Designing an antibody Fv against translation initiation factor 5A

The target was translation initiation factor 5A, a conserved protein that assists the ribosome in protein synthesis.

Target sequence: MTGPMPIKDLKPGSYVMVDNEPCKVLSITKSKPGKHGSAKAKVETMGLFDNKKRMIMKPASATVVVPLIEKKKAQVLSTSGDIAQLMDMEDYSTFEAKVPGEMKSSVQPGNEISYWKIGDRILLRE

The binder was an antibody Fv with a heavy chain (HC) and a light chain (LC), each numbered sequentially rather than by an antibody scheme.

Starting design: VH: EVQLVESGGGLVQPGGSLRLSCAASGFTSSNYDLHWVRQAPGKGLEWVAYIRTSDGKIYYADSVKGRFTISADTSKNTAYLQMNSLRAEDTAVYYCARIDFEYDSSSGTYILVAYWGQGTLVTVSS VL: DIQMTQSPSSLSASVGDRVTITCRASQSIRDALAWYQQKPGKAPKLLIYSASYLASGVPSRFSGSRSGTDFTLTISSLQPEDFATYYCQQNKGGTKTFGQGTKVEIK

This is the structural model for those sequences.
């Protein structure tokens, strides 16, 4: 996990930790309640693993935690149902991951695919 | 039948340069990992350099960083090691090794397979 | 850099003996370890990858295991063709460090 980042530096497509879950920023709106009130930031996010929406409501001056995302490549060794057996292309370690439905055509034995490692969790990518 | 053949070794003075080639034949994949590994006379194996042809990722051993350059020409099925500023301690047999992923009918999965060339001798001596 | 300490540096054994060779990593490399066999004048041959996976064509008398940062290559019943030098190699991250090697000789 990386350290804190000012909320004002977030953009749609940025990544942020919400309730210990890595999330993708969908939108950011800023409002100023009253003439002399502090600016507030409303950040709509989507969980990378669970696809649940989460909201951040904080002062614009606040900080958020940005997750450490390791972007890696793997070879697909085999599949069984919605589970793939994979080997990391750099260190040749093997691991399993659940295949999202939209990725079934690309996650086929013999193909090279991208994945993200976030802590101990694996997220398959295009 | 698949084959890797190193060439370009020979005798060179300290400070000189050589270019090694690793010619591949009989392979069907254009994406692979390629390593250079050397072995000084009577000594153990030392990893030198790595290239992943799918995205061009490259790593070097600290002992050669800044002096050696690994590259690949996939149109010629050949990888190269350009060796500059050669030193006596670079004297070794140089092997190329290729890591492929192949379907194994006995296990029903893709497996890692390593192919090695025969080696080419580089001697750095006055 | 990750250092690999391989032991013993050499051993003498008879046909039929059980042989074990160990490598210790200076830091965690998880399962990113390979074992190679090399005979004089020949290129190395991959035996084990990902700590415990047997490479294609390698006899089942070879096995690999891991306990933390300690890795073991075992030959359950040594055969005449197994007299060779054995190397471990870590594959964690970018660098790919070899151990110093273990020569297995005829007793």
């Amino acid at each position: 996990m990386t350290g804190p980042m000012p909320i004002k530096d977030l953009k749609p497509g940025s990544y942020v930790m919400v309730d210990n879950e890595p999330c993708k920023v969908l939108s950011i709106t800023k409002s100023k309640p009253g003439k002399h009130g502090s600016a507030k930031a409303k950040v709509e996010t989507m969980g990378l693993f669970d696809n649940k929406k989460r909201m951040i409501m904080k002062p614009a001056s606040a900080t958020v935690v940005v997750p450490l995302i390791e972007k890696k490549k793997a070879q697909v060794l085999s599949t069984s149902g919605d589970i793939a057996q994979l080997m990391d292309m750099e260190d040749y370690s093997t691991f399993e991951a659940k295949v999202p439905g939209e990725m079934k055509s690309s996650v086929q034995p013999g193909n090279e695919i991208s994945y993200w490692k976030i802590g101990d969790r694996i997220l398959l990518r295009e | 039948e698949v084959q890797l053949v190193e060439s370009g070794g020979g005798l060179v003075q300290p400070g000189g340069s050589l270019r090694l080639s690793c010619a591949a034949s009989g392979f069907t994949s254009s994406n692979y990992d390629l390593h250079w590994v050397r072995q000084a006379p009577g000594k153990g194996l030392e990893w030198v350099a790595y290239i992943r042809t799918s995205d061009g990722k490259i790593y070097y051993a600290d002992s050669v960083k800044g002096r050696f350059t690994i590259s690949a020409d996939t149109s010629k099925n050949t990888a190269y090691l350009q060796m500059n500023s050669l030193r006596a301690e670079d004297t070794a047999v140089y092997y190329c090794a290729r890591i492929d992923f192949e379907y194994d009918s006995s296990s029903g999965t893709y497996i890692l397979v390593a192919y090695w060339g025969q080696g080419t001798l580089v001697t750095v001596s006055s | 850099d990750i250092q690999m300490t391989q032991s013993p540096s050499s051993l003498s054994a008879s046909v039929g003996d059980r042989v074990t060779i160990t490598c210790r990593a200076s830091q965690s490399i998880r399962d990113a370890l390979a074992w190679y066999q090399q005979k004089p004048g020949k290129a190395p041959k991959l035996l084990i990858y990902s700590a415990s996976y047997l490479a294609s064509g390698v006899p089942s008398r070879f096995s690999g295991s891991r306990s933390g940062t300690d890795f073991t290559l075992t030959i359950s019943s040594l055969q005449p063709e197994d007299f060779a030098t054995y190397y471990c190699q870590q594959n964690k991250g970018g660098t790919k460090t070899f151990g110093q090697g273990t020569k297995v000789e005829i007793k």

The site comprised several target strands and adjoining loops. It offered nonpolar surface at Leu77, Met87, Met89 and Tyr92, alongside basic Lys71, Lys72 and Lys73 and acidic Glu90, Asp91 and Glu112. None of these binders was made or assayed; all structures and binding outcomes were computed.

Variant 1. LC N91Y, compared with the starting design, produced looser predicted binding. In CDR-L3, LC Asn91 had rested against target Asp91, whereas the tyrosine variant could not be placed reliably. The large ring may have been too bulky beside this loop. The starting design remained the incumbent, the best so far.

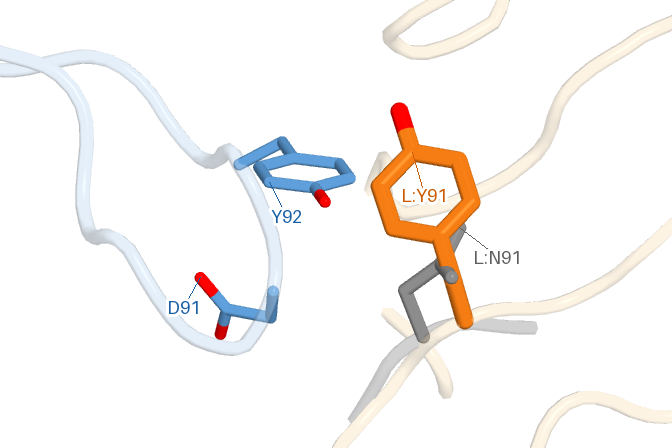
LC N91Y beside target Asp91 and Tyr92, with the old side chain in gray, the new one in orange and target residues in blue. These views use one predicted model apiece and draw its polar contacts as dashes; a bond that most other predictions lack is treated as absent in the text.

Variant 2. Carrying HC I99V/LC K92R, the binder was predicted to bind about as before. In CDR-H3, the shorter valine preserved isoleucine's contact with target Tyr92. In CDR-L3, lysine had only grazed target Asp91, and arginine sat near the like charge of target Lys72. HC Phe101 also gained contact with target Leu77. Small effects may have cancelled, and neither change was kept.

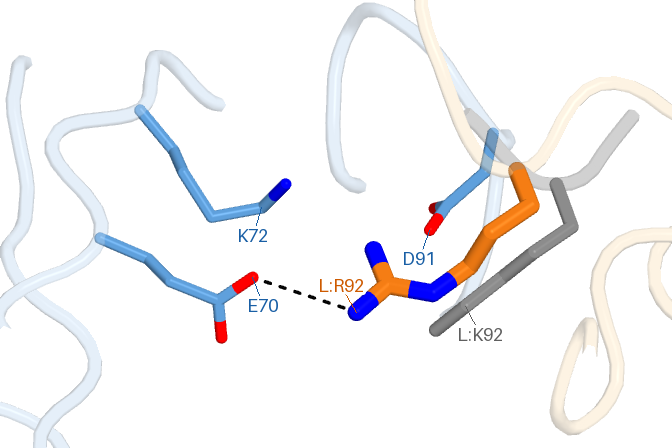
LC K92R with target Glu70, Lys72 and Asp91.

Variant 3. For HC L112D, the predicted binding verdict was unfavorable. The CDR-H3 leucine had lain against target Met87 and Tyr92; with aspartate, no dependable pose emerged. Burying a carboxylate against these largely nonpolar side chains would probably cost it water without supplying a countercharge. Leucine stayed.

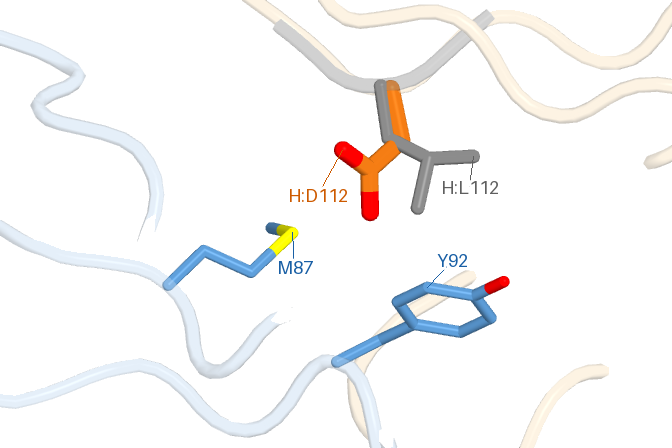
HC L112D, laid onto the earlier design's pose, with target Met87 and Tyr92.

Variant 4. HC R52F/LC T95R, set against the incumbent, produced tighter predicted binding. In CDR-H2, arginine had touched target Met89, and phenylalanine reached both Met89 and Lys73. A neutral ring can lie along a lysine's hydrocarbon stem without repelling its charge. HC His35 gained packing against target Tyr92, and HC Lys57 gained a hydrogen bond to the target Lys71 backbone, although near the like charge of target Lys72. LC position 95, in CDR-L3, made no lasting contact with either side chain. The contacts pointed toward the HC change, but neither was tried alone. Both were carried forward.

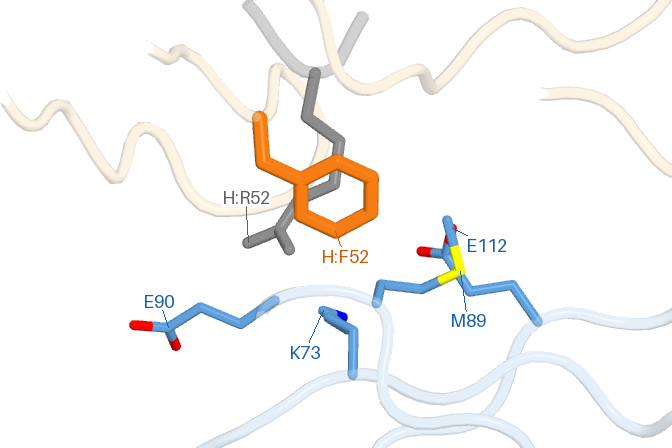
HC R52F with target Lys73, Met89, Glu90 and Glu112.

Variant 5. With HC T109I, the binder was expected to bind less readily. The CDR-H3 threonine had hydrogen-bonded to the backbone of target Leu77, and the variant's placement was uncertain. Isoleucine retains the branching but lacks the hydroxyl, suggesting that this bond helped secure the loop. The change was dropped.

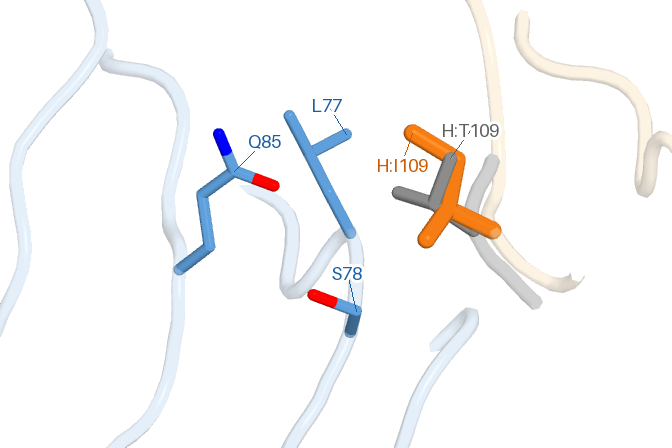
HC T109I with target Leu77, Ser78 and Gln85.

Variant 6. For HC D33I, the computed binding verdict was strongly favorable. In CDR-H1, aspartate had touched and hydrogen-bonded to target Tyr92. Isoleucine gave up that bond but nestled against both Met89 and Tyr92 of the target. HC Leu112 regained packing against that tyrosine, while HC His35 lost it. A well-fitted nonpolar side chain apparently suited this patch better than a charged one, even at the price of a hydrogen bond. This variant became the incumbent.

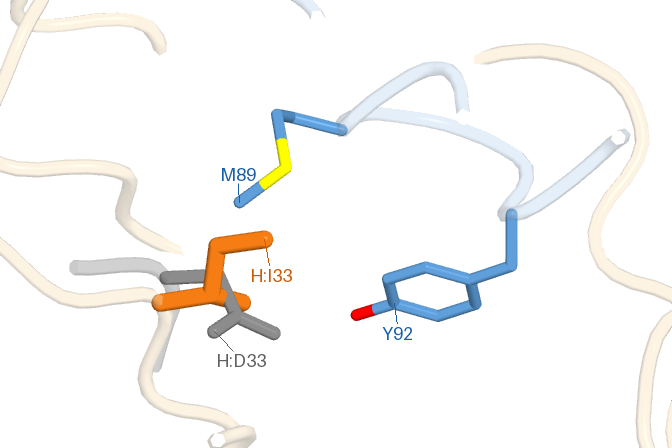
HC D33I with target Met89 and Tyr92.

Variant 7. HC A114V, compared with the incumbent, gave roughly equivalent predicted binding. Neither residue at this CDR-H3 position engaged the target consistently. HC Leu112 lost contact with target Tyr92, at no evident cost. Alanine was retained.

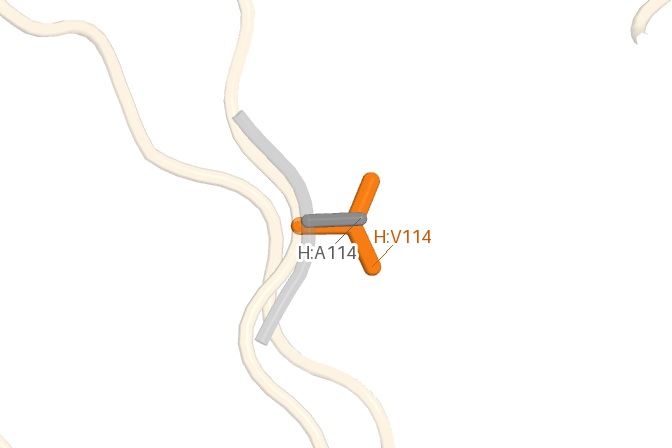
HC A114V, with no target residue close enough to draw.

Variant 8. Bearing LC L33F, the binder was predicted to bind more readily. Neither leucine nor phenylalanine at this CDR-L1 position held a target contact. Elsewhere, LC Ser50 gained a hydrogen bond to the target Thr94 backbone, HC His35 again lay against target Tyr92, and LC Arg30 no longer sat near the like charge of target Lys117. The larger side chain may have acted indirectly, by adjusting neighboring loops. The change was kept.

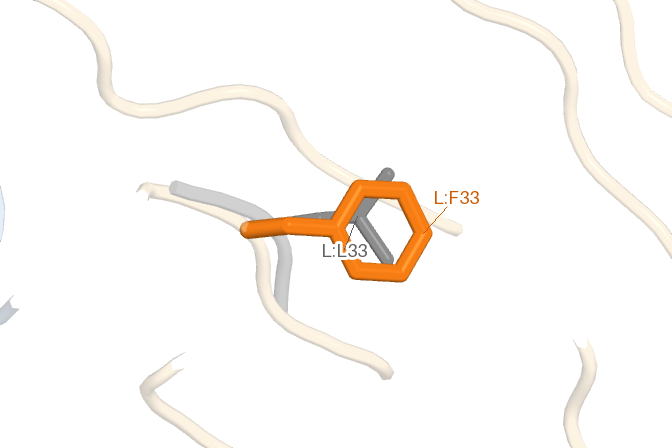
LC L33F, with no target residue near enough to be shown.

Variant 9. For HC I99V/LC G93Y, the predicted binding verdict was strongly unfavorable. HC Ile99 had contacted target Tyr92, and LC Gly93 in CDR-L3 had brushed target Glu90 and Asp91. The variant had no trustworthy pose. Because valine had been tolerated in variant 2, suspicion fell on the tyrosine, which could have crowded the loop or restricted its backbone. Neither change was isolated, however, and both were discarded.

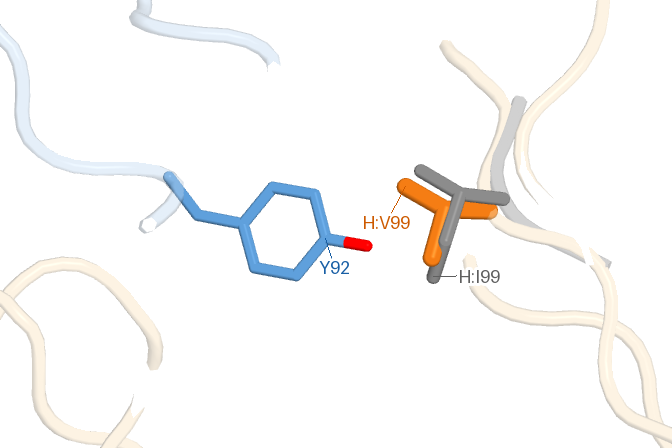
HC I99V, with the variant laid onto the earlier design's pose, beside target Tyr92.

Variant 10. HC K57W produced much looser predicted binding than the incumbent. The CDR-H2 lysine had formed a salt bridge with target Glu90 and a hydrogen bond to the target Lys71 backbone. Tryptophan instead lay along target Lys71, Lys72 and Lys73. New polar links joined HC Tyr50, HC Asp55 and LC Arg30 to target Glu90, Lys73 and Asp120, respectively, but HC Ile33 and His35 lost hold of target Tyr92. The gains apparently could not replace the lysine's bonds and the grip on that tyrosine. Lysine stayed.

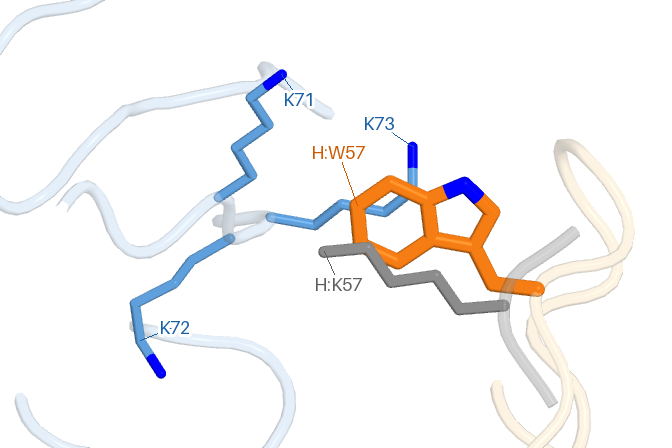
HC K57W, with the old binder laid onto the new pose, beside target Lys71, Lys72 and Lys73.

Variant 11. With HC F101Q, the binder was expected to bind far less readily. The CDR-H3 phenylalanine had spanned target Gln75, Leu77, Met87 and Met89, of which glutamine reached only Gln75. A flexible polar amide was probably a poor substitute for a broad ring over this hydrophobic patch. The incumbent stood.

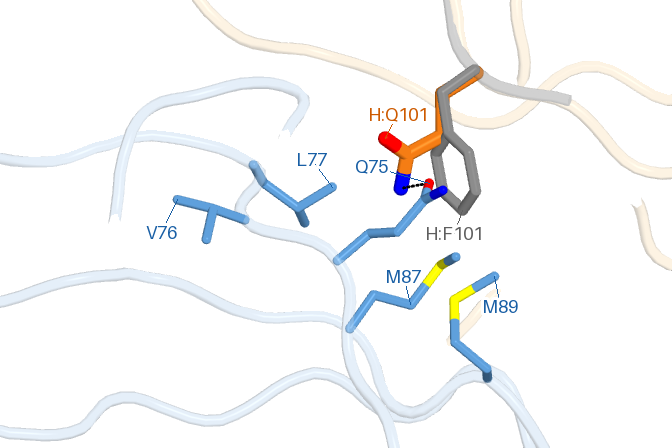
HC F101Q with target Gln75, Val76, Leu77, Met87 and Met89.

Variant 12. For HC I33L/LC K96R, the modelled binding verdict was strongly unfavorable. Leucine kept isoleucine's contact with target Tyr92 but lost Met89, while arginine in CDR-L3 preserved lysine's hydrogen bond to the target Glu90 backbone. HC His35 let go of target Tyr92, and HC Tyr50 lost its bond to the target Met89 backbone, although LC Ser50 and Asn91 gained contacts with target Tyr92. Leucine branches differently from isoleucine, so shape may have mattered as well as hydrophobicity, but the bulkier arginine could also have been responsible. Neither change was kept.

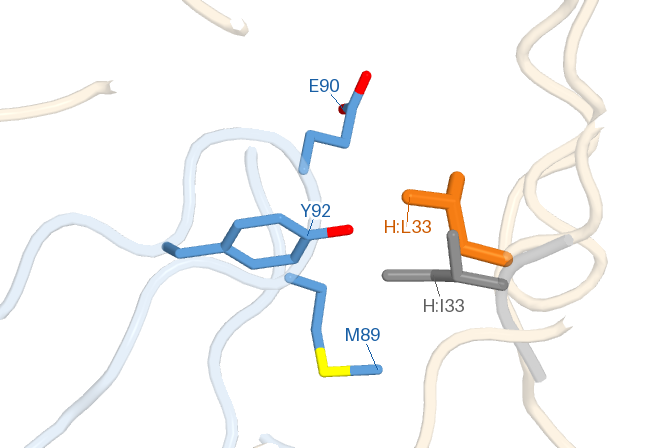
HC I33L with target Met89, Glu90 and Tyr92.

Variant 13. LC S50L, compared with the incumbent, produced looser predicted binding. The CDR-L2 serine had hydrogen-bonded to the target Thr94 backbone, whereas leucine merely skimmed target Met87, Tyr92, Ser93 and Thr94. The LC Gly94 backbone gained a bond to target Glu90, but HC His35, LC Ala32 and LC Tyr49 lost packing against target Tyr92, Asp91 and Met87, respectively. A small hydroxyl-bearing residue seemed the better partner for exposed backbone, and serine remained.

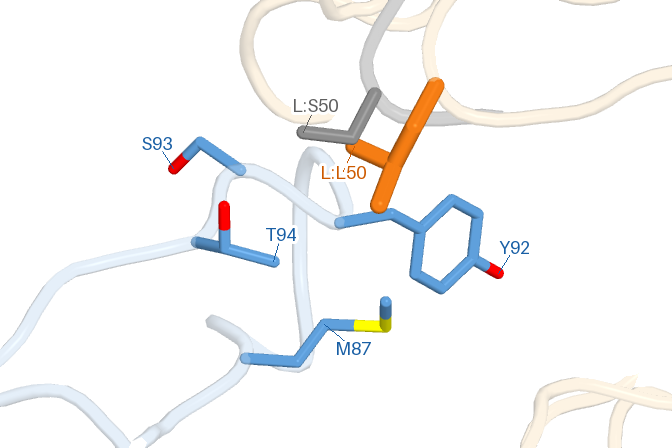
LC S50L with target Met87, Tyr92, Ser93 and Thr94.

Variant 14. Carrying HC D55N, the binder was predicted to bind far less readily. The CDR-H2 aspartate had rested against target Lys73, while asparagine found no stable contact. HC His35 also lost target Tyr92, and HC Tyr50 lost its bond to the target Met89 backbone. Since aspartate and asparagine are similar in size, the negative charge probably helped position the loop near the target's lysines. The change was rejected.

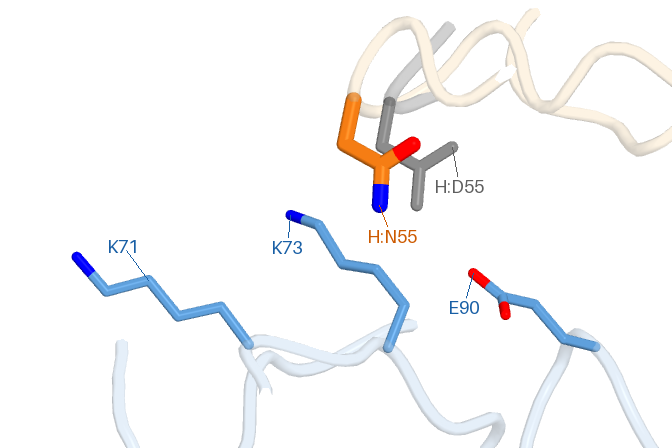
HC D55N with target Lys71, Lys73 and Glu90.

The best design overall was variant 8, which combined HC D33I/R52F with LC L33F/T95R. Its predicted binding was far better than that of the starting design, and its interface was modelled with moderate confidence.

Final design: VH: EVQLVESGGGLVQPGGSLRLSCAASGFTSSNYILHWVRQAPGKGLEWVAYIFTSDGKIYYADSVKGRFTISADTSKNTAYLQMNSLRAEDTAVYYCARIDFEYDSSSGTYILVAYWGQGTLVTVSS VL: DIQMTQSPSSLSASVGDRVTITCRASQSIRDAFAWYQQKPGKAPKLLIYSASYLASGVPSRFSGSRSGTDFTLTISSLQPEDFATYYCQQNKGGRKTFGQGTKVEIK

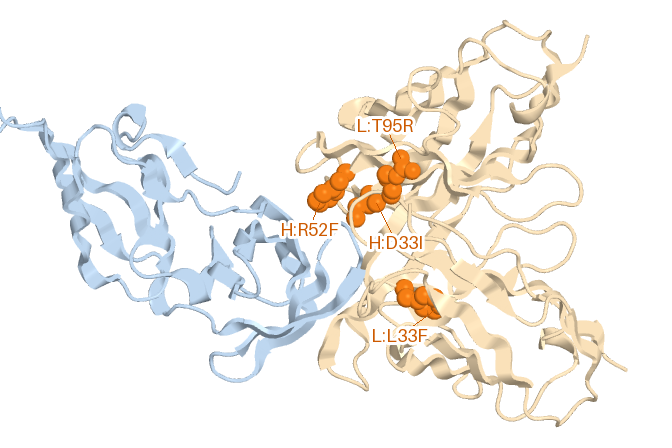
The whole final complex, with the target in pale blue, the binder in pale orange and side chains that differ from the start as orange spheres.

The predictions favored close nonpolar cover over target Leu77, Met87, Met89 and Tyr92: isoleucine at HC 33, an aromatic ring at HC 101 and leucine at HC 112, with HC His35 and Ile99 also meeting the tyrosine. Phenylalanine was favored at LC 33, apparently indirectly, and at HC 52, though only tried alongside LC T95R. Around this core, they favored a negative charge at HC 55 near target Lys73, a positive charge at HC 57 for target Glu90, and small hydroxyl-bearing residues at HC 109 and LC 50 for the target backbone. They disfavored charged or amide side chains at HC 33, 101 or 112 where these were tried, hydrophobic replacements for the polar anchors, and tyrosine at LC 91 and possibly LC 93.